Interviewer: What chemical problem does this site pose?

Designer: The target, a bacterial (S)-ureidoglycine aminohydrolase cupin domain-containing protein, presents acidic loops interspersed with aromatic side chains. A binder must accommodate carboxylates, which are costly to strip of water, while covering the nonpolar surface between them. All structures and outcomes here are computed predictions, not measurements.

Interviewer: The target sequence is: MTAPAYSTSVDSDAYEPFEAGVVNWLRQDDDVAAGIWVCRPEEQPGIHEAEFEKNETIYIIEGRVRVEIVGGETYELGPGDSAAFVKGTVGRWKVLEAVKEFFVYS

The starting antibody Fv, numbered sequentially along each chain, is: VH: QVQLVQSGAEVKKPGSSVKVSCKASGGSSSKGTFIWVRQAPGQGLEWMGRISLLFGVTNYAQKFQGRVTITADKSTTTAYMELSSLRSEDTAVYYCARGPNIYSPYEDVDWGQGTLVTVSS VL: DIQMTQSPSTLSASVGDRVTITCRASQSVKNGLAWYQQKPGKAPKLLIYKASNLDSGVPSRFSGSGSGTEFTLTISSLQPDDFATYYCQQTKTYPFTFGQGTKLEIK

This is the structural model for those sequences.
Amino acid sequence: MTAPAYSTSVDSDAYEPFEAGVVNWLRQDDDVAAGIWVCRPEEQPGIHEAEFEKNETIYIIEGRVRVEIVGGETYELGPGDSAAFVKGTVGRWKVLEAVKEFFVYS
Amino acid sequence: QVQLVQSGAEVKKPGSSVKVSCKASGGSSSKGTFIWVRQAPGQGLEWMGRISLLFGVTNYAQKFQGRVTITADKSTTTAYMELSSLRSEDTAVYYCARGPNIYSPYEDVDWGQGTLVTVSS
Amino acid sequence: DIQMTQSPSTLSASVGDRVTITCRASQSVKNGLAWYQQKPGKAPKLLIYKASNLDSGVPSRFSGSGSGTEFTLTISSLQPDDFATYYCQQTKTYPFTFGQGTKLEIK
Repeated sequence: MTAPAYSTSVDSDAYEPFEAGVVNWLRQDDDVAAGIWVCRPEEQPGIHEAEFEKNETIYIIEGRVRVEIVGGETYELGPGDSAAFVKGTVGRWKVLEAVKEFFVYS
Repeated sequence: QVQLVQSGAEVKKPGSSVKVSCKASGGSSSKGTFIWVRQAPGQGLEWMGRISLLFGVTNYAQKFQGRVTITADKSTTTAYMELSSLRSEDTAVYYCARGPNIYSPYEDVDWGQGTLVTVSS
Repeated sequence: DIQMTQSPSTLSASVGDRVTITCRASQSVKNGLAWYQQKPGKAPKLLIYKASNLDSGVPSRFSGSGSGTEFTLTISSLQPDDFATYYCQQTKTYPFTFGQGTKLEIK
């Protein structure tokens, strides 16, 4: 099912629990999953390795994360930075400072 | 579609511990939160705790804090719930469940078949 | 922990009746409220999520409404298959506590 338009805000009260931290969903359907993720370092302690099961595009609104691509480069992303990760890529993630991140899985 | 299969029924003595397993298969089973809920005979549902499979992050209901430990094995997509210092009041069916996957946000919430734990002397 | 209180505890009704079950939260949970149906010996089945959204395959005679601290599950025309115990659950913040349940019995 597809809606004609979608909107949300960083300041929305629609946040709900996520695997770590909370998510405010913009769109969540078979085609696209997108939203704003908020997570403090203590809510996702340490470094976590995961494969990107979909393409993931992100924009950092606040905070800082480190992403080490296995077999590739390490990115430290802070406010204003964008990144895109291709499906099948393996990344090692660490939340360095309380993050607000816009993401799209496609 | 995620399928959850729990370990078999157990009979335990007061003061001992029990560890119930919950194996997930099918769908995108490498991510998501495992949730544990129990139900004593003739009673309602009681949320116990959860674990993120990927991150290992846990949250417990205050009633069980200090007695429950929830762990997960990412390589086998299996969650475990261990309840210690068992009392007769802990006799219940213990269920595991999985919440929506971030890639399939409206898939049905799946529940395991339940594991009866009987605590008697 | 947020306490969830259901009323009534037991409800007797006939096939064809319109029934209403109420759930109250000890603090605002916004729209983070789910309704479950459970039959004896079975795991709970999700009916409604986020207060008013029907889960896939749930008959349209079920509906949910409310926000904040007060929520309602309504069955517009009771069917034989609907005799069960119903639970609300807040899903806004951990721990995701349940109400004590409402047993819906045949009159």

For the first trial, a quick check on aspartate in place of heavy Ser52 and leucine in place of heavy Phe55: gain, loss, or wash?

Designer: A large predicted loss, with no reliable pose. In the starting design, Ser52 in CDR-H2 hydrogen-bonds to target Glu19, while Phe55 lies against target Glu19, Ala20, Gln44 and His48. Aspartate may repel the glutamate, and leucine lacks the broad ring, but their effects can't be separated.

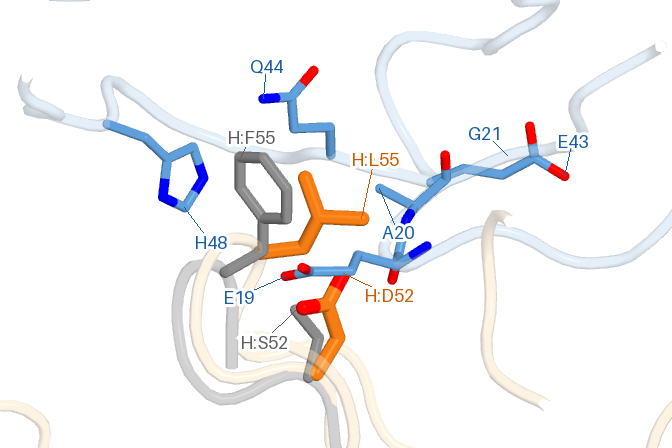
Heavy Asp52 and Leu55 overlaid on the earlier pose near target Glu19, Gln44 and His48, with old side chains gray, new ones orange and target residues blue. Throughout, dashed lines are the polar contacts of just the one model drawn; some don't hold up in repeat predictions, and the text doesn't count them.

Interviewer: Are isoleucine in place of heavy Leu54 and tyrosine in place of light Thr91 beneficial?

Designer: No, they are predicted to be detrimental. Leu54 rests on target Ala50, and Thr91 in CDR-L3 grazes target Pro17. Altered branching or added bulk might disturb the fit, though the variant's pose is too uncertain to tell.

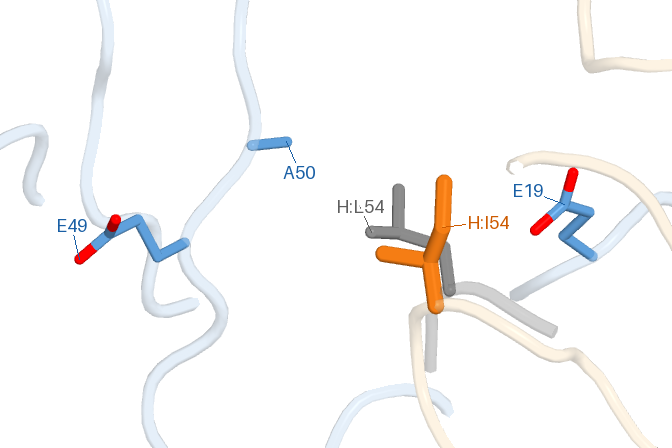
Isoleucine in place of heavy Leu54, near target Glu19, Glu49 and Ala50.

Interviewer: Say what tyrosine in place of light Phe96 does to the interaction.

Designer: Nothing notable; the predicted interaction holds. Phenylalanine sits against target Pro17 and tyrosine only brushes it, suggesting that this contact matters little. We keep Phe96.

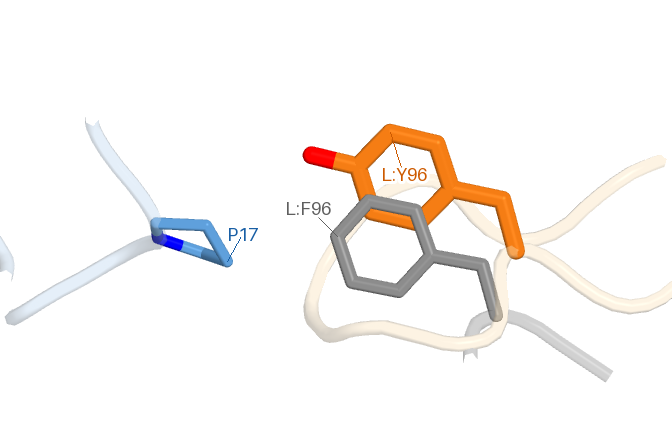
Tyrosine in place of light Phe96, beside target Pro17.

Interviewer: Is binding lost with alanine in place of heavy Ser52, leucine in place of heavy Phe55 and aspartate in place of light Thr91?

Designer: Yes, predicted binding declines. Alanine cannot hydrogen-bond to target Glu19, the Phe55 ring goes, and aspartate brings negative charge toward an acidic loop. Without a dependable pose, each remains only a suspect.

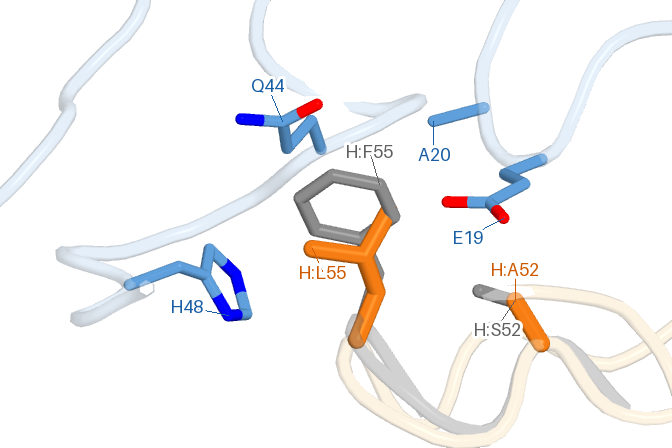
Heavy Ala52 and Leu55, with target Glu19, Ala20, Gln44 and His48.

Interviewer: Lysine in place of heavy Arg50, phenylalanine in place of heavy Tyr103 and asparagine in place of light Lys30: gain, loss, or wash?

Designer: A predicted loss, and the placement is uncertain. Arg50 hydrogen-bonds to the backbone of target Glu19, Tyr103 in CDR-H3 meets target Glu53, Lys54 and Tyr105, and Lys30 forms a salt bridge with target Asp13. The substitutions remove a guanidinium, a hydroxyl and a charge, any of which could matter.

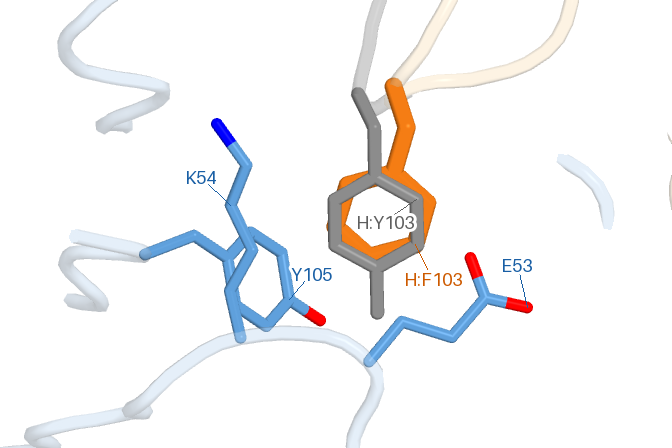
Phenylalanine in place of heavy Tyr103, near target Glu53, Lys54 and Tyr105.

Interviewer: Do glycine in place of heavy Lys31 and valine in place of light Phe96 help engagement?

Designer: No, they appear inconsequential in the prediction. Gly31 in CDR-H1 gives up the lysine's contact with target Glu53, and Val96 leaves target Pro17. Heavy Ser30 now packs against Glu53 and hydrogen-bonds to it through its own backbone, perhaps compensating. Neither substitution is kept.

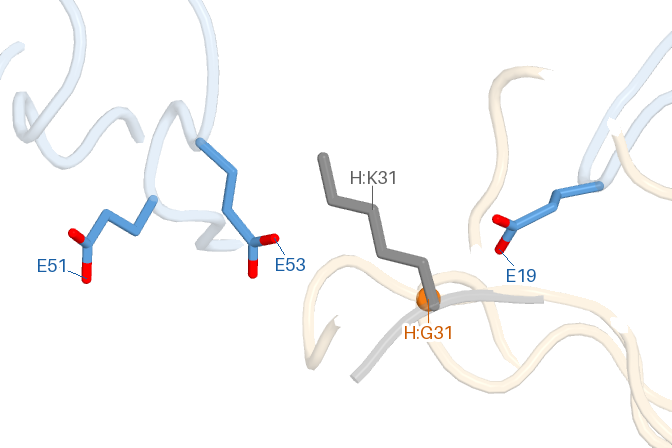
Glycine in place of heavy Lys31, with target Glu19, Glu51 and Glu53.

Interviewer: What do alanine in place of heavy Thr33 and phenylalanine in place of light Thr91 do?

Designer: They greatly loosen the modelled interaction, leaving no trustworthy pose. The threonines only skim target Glu19 and Pro17 respectively, so lost contacts explain little. Both trials with a ring at light 91 fare poorly, hinting at crowding, but neither isolates it.

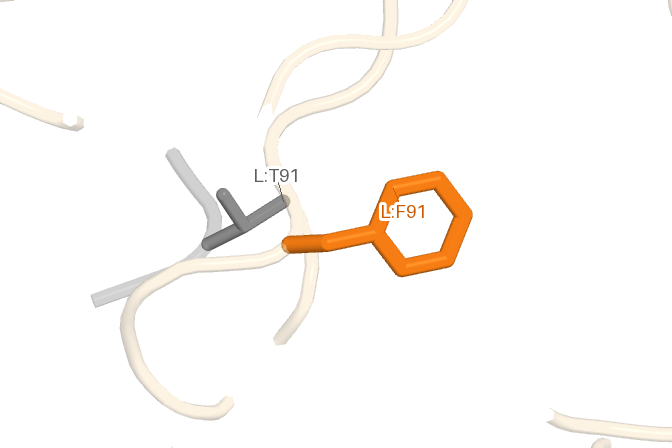
Phenylalanine in place of light Thr91, with no target residue near enough to draw.

Interviewer: Is binding lost with leucine in place of heavy Phe55 and arginine in place of heavy Tyr103?

Designer: Yes, predicted binding falls steeply, and no convincing pose emerges. The rings against target His48 and Tyr105 both disappear. Arginine might seem suited to an acidic target, but Tyr103 also borders the positive target Lys54.

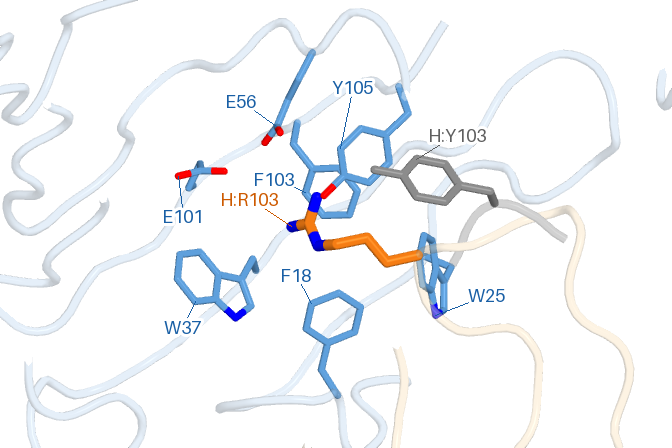
Heavy Arg103 overlaid on the earlier pose, near target Phe18, Trp25, Glu56 and Tyr105.

Interviewer: Asparagine in place of light Gly32: gain, loss, or wash?

Designer: A predicted gain, and this becomes the working design. Glycine in CDR-L1 makes no consistent contact, whereas asparagine just reaches target Glu16. Its amide suits a carboxylate, although so faint a contact may not explain the whole improvement.

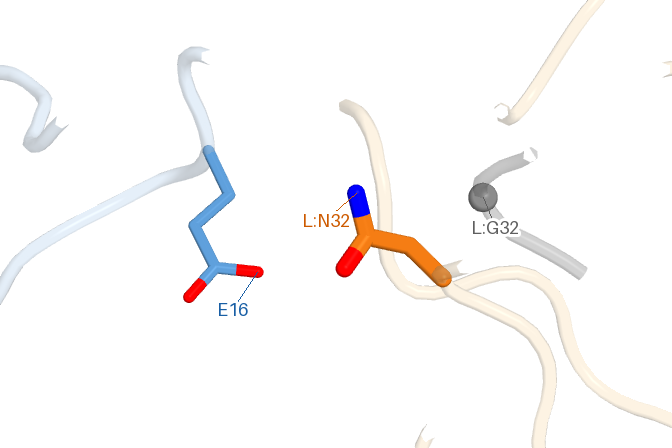
Asparagine in place of light Gly32, beside target Glu16.

Interviewer: Are valine in place of heavy Ser52, leucine in place of heavy Pro105 and isoleucine in place of heavy Tyr106 beneficial?

Designer: No, the prediction is severely detrimental, with no settled pose. Ser52 hydrogen-bonds to target Glu19, while Pro105 and Tyr106 lie against target Gln28, the tyrosine also bonding to its backbone. Aliphatic side chains cannot supply such bonds, and removing proline may relax CDR-H3.

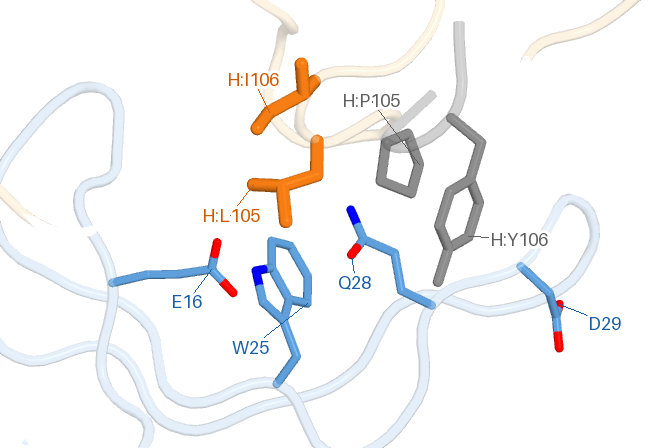
Heavy Leu105 and Ile106, near target Glu16, Trp25 and Gln28.

Interviewer: Say what arginine in place of heavy Glu107 and phenylalanine in place of light Tyr94 do.

Designer: They tighten the predicted interaction, and both enter the working design. Glu107 has no lasting contact, but arginine forms a salt bridge with target Asp30. Phe94 stays against target Pro17, as tyrosine does. Heavy Thr33 gains a hydrogen bond to target Glu19, while heavy Gly32 loses one and heavy Leu54 leaves target Ala50. Charge reversal plausibly helps, but the pair shares the credit.

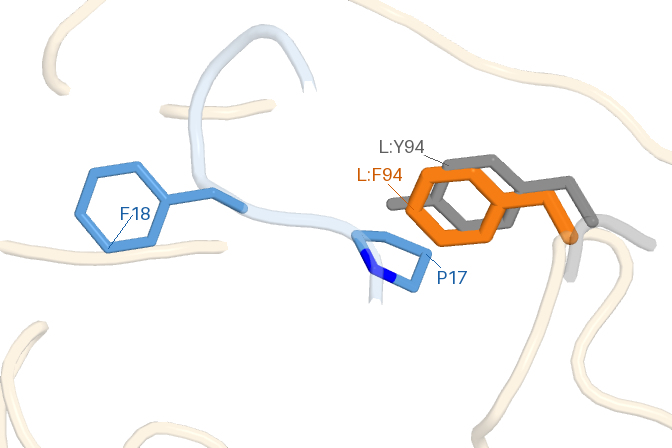
Phenylalanine in place of light Tyr94, with target Pro17 and Phe18.

Interviewer: Is binding lost with aspartate in place of heavy Phe55?

Designer: Yes, predicted binding drops sharply, and here the substitution stands alone. Aspartate touches target Pro45 and His48 but abandons Glu19, Ala20 and Gln44. Heavy Thr33 also loses its bond to Glu19, and heavy Arg50 its bond to the backbone of target Phe18. I infer that the ring helps seat this whole region.

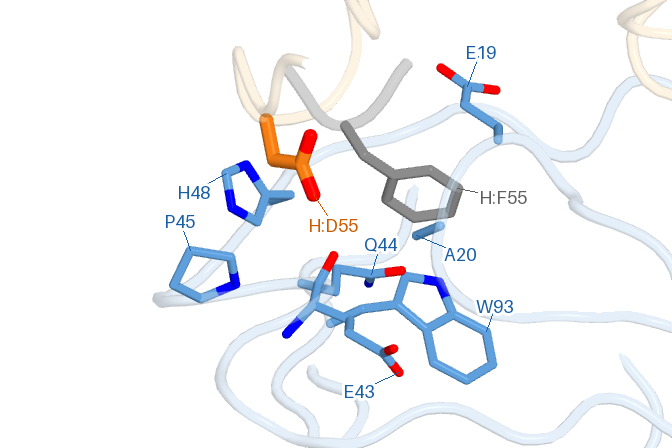
Aspartate in place of heavy Phe55, among target Glu19, Gln44, Pro45 and His48.

Interviewer: Tyrosine in place of heavy Lys31 and asparagine in place of heavy Phe55: gain, loss, or wash?

Designer: A large predicted loss. Lys31 hardly reaches target Glu53, whereas tyrosine covers Glu19, Ala50 and Glu53 and bonds to the Glu51 backbone. Asn55 trades the ring's packing for a hydrogen bond to the target Glu43 backbone. Heavy Thr33 and Ser52 lose their bonds to Glu19, so new contacts apparently cannot offset the disruption.

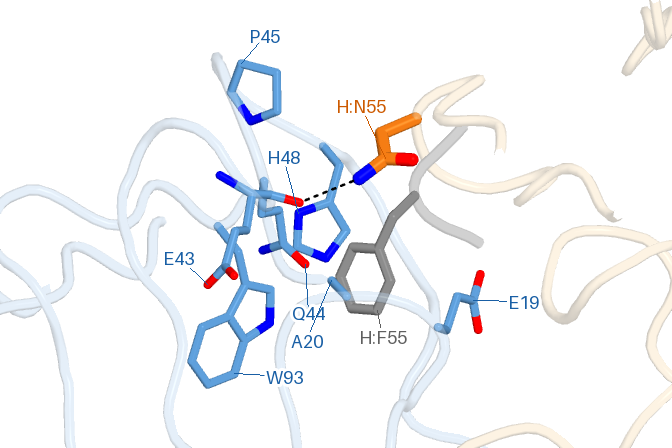
Asparagine in place of heavy Phe55, near target Glu19, Glu43 and His48.

Interviewer: Is serine in place of heavy Thr33 beneficial?

Designer: No, it is predicted to be inconsequential. Both hydrogen-bond to target Glu19, suggesting that the methyl group is dispensable. Thr33 stays.

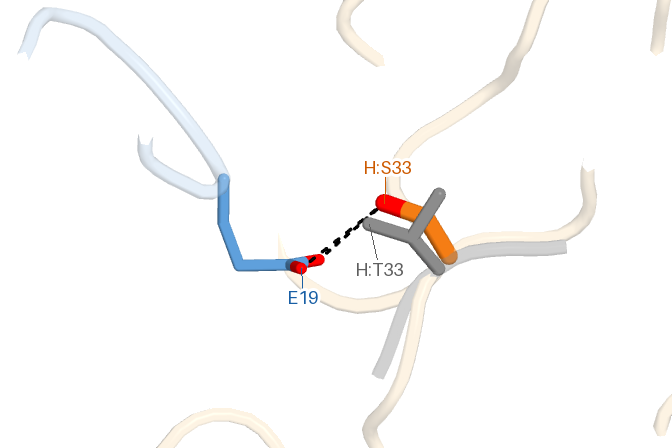
Serine in place of heavy Thr33, beside target Glu19.

Interviewer: Say what happens with leucine in place of heavy Phe55, tyrosine in place of light Phe94 and proline in place of light Phe96.

Designer: The modelled interaction loosens greatly. Leucine retains target Glu19, Gln44 and His48 but misses Ala20. Tyr94 keeps target Pro17, while Pro96 loses it. Hydrogen bonds from heavy Thr33 to Glu19, heavy Arg50 to Phe18 and light Asn32 to Glu16 disappear. This fits a need for Phe55, though the light substitutions may contribute.

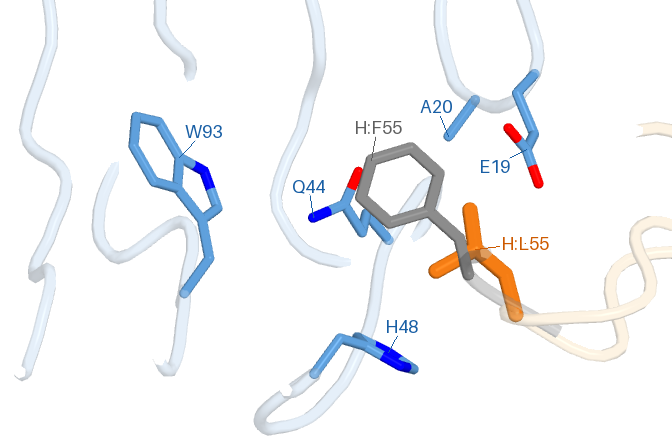
Leucine in place of heavy Phe55, with target Glu19, Ala20, Gln44 and His48.

Interviewer: Is binding lost with tyrosine in place of heavy Gly99, asparagine in place of heavy Ser104 and serine in place of light Thr91?

Designer: No, predicted binding improves, and all are kept. Ser104 only grazes target Gln28, while asparagine packs against it and hydrogen-bonds, amide suiting amide. Tyr99, like glycine, has no stable target contact, and Ser91 stays marginal. Heavy Pro105 gains target Trp25, and heavy Tyr106 bonds to the target Pro17 backbone, although the heavy Arg107 salt bridge disappears. CDR-H3 may be reseating, but no substitution earns individual credit.

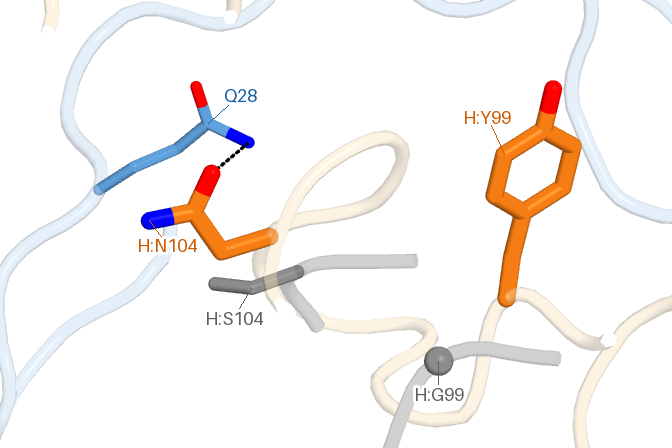
Heavy Asn104 and Tyr99, with target Gln28.

Interviewer: Which design is best overall?

Designer: This last one, with a confident modelled interface and far better predicted binding than the start. It carries heavy Tyr99, Asn104 and Arg107, and light Asn32, Ser91 and Phe94.

Its sequence is: VH: QVQLVQSGAEVKKPGSSVKVSCKASGGSSSKGTFIWVRQAPGQGLEWMGRISLLFGVTNYAQKFQGRVTITADKSTTTAYMELSSLRSEDTAVYYCARYPNIYNPYRDVDWGQGTLVTVSS VL: DIQMTQSPSTLSASVGDRVTITCRASQSVKNNLAWYQQKPGKAPKLLIYKASNLDSGVPSRFSGSGSGTEFTLTISSLQPDDFATYYCQQSKTFPFTFGQGTKLEIK

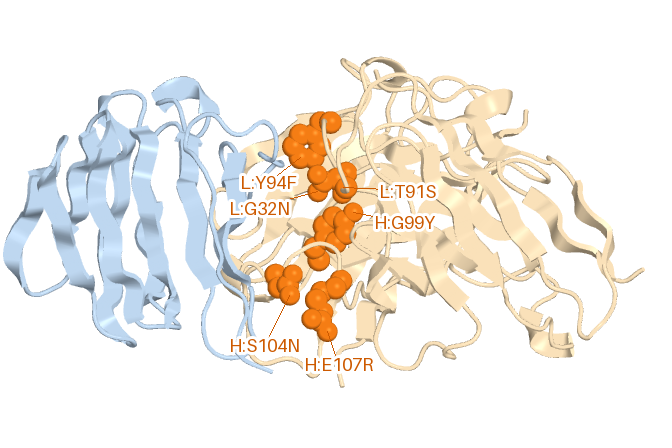
The final complex, target pale blue and binder pale orange, with side chains that differ from the start as orange spheres.

Interviewer: What does this target want from a binder?

Designer: The predictions favor phenylalanine at heavy 55, against target Ala20, Gln44 and His48, with hydrogen-bond donors around target Glu19: hydroxyls at heavy 33 and 52, and arginine at heavy 50 for the backbone. The favored CDR-H3 sets Tyr103 against target Tyr105, an amide at 104 against Gln28, and Pro105 against Trp25. On the light chain, Lys30 pairs with target Asp13, Asn32 and Lys50 meet Glu16, and Phe94 covers Pro17. Light 96 tolerates some variation.

The predictions argue most clearly against aspartate at heavy 55, and every variant lacking that ring fares worse. More tentatively, since these changes come only in combinations, they disfavor removing the hydroxyls near Glu19 or putting bulk or negative charge at light 91.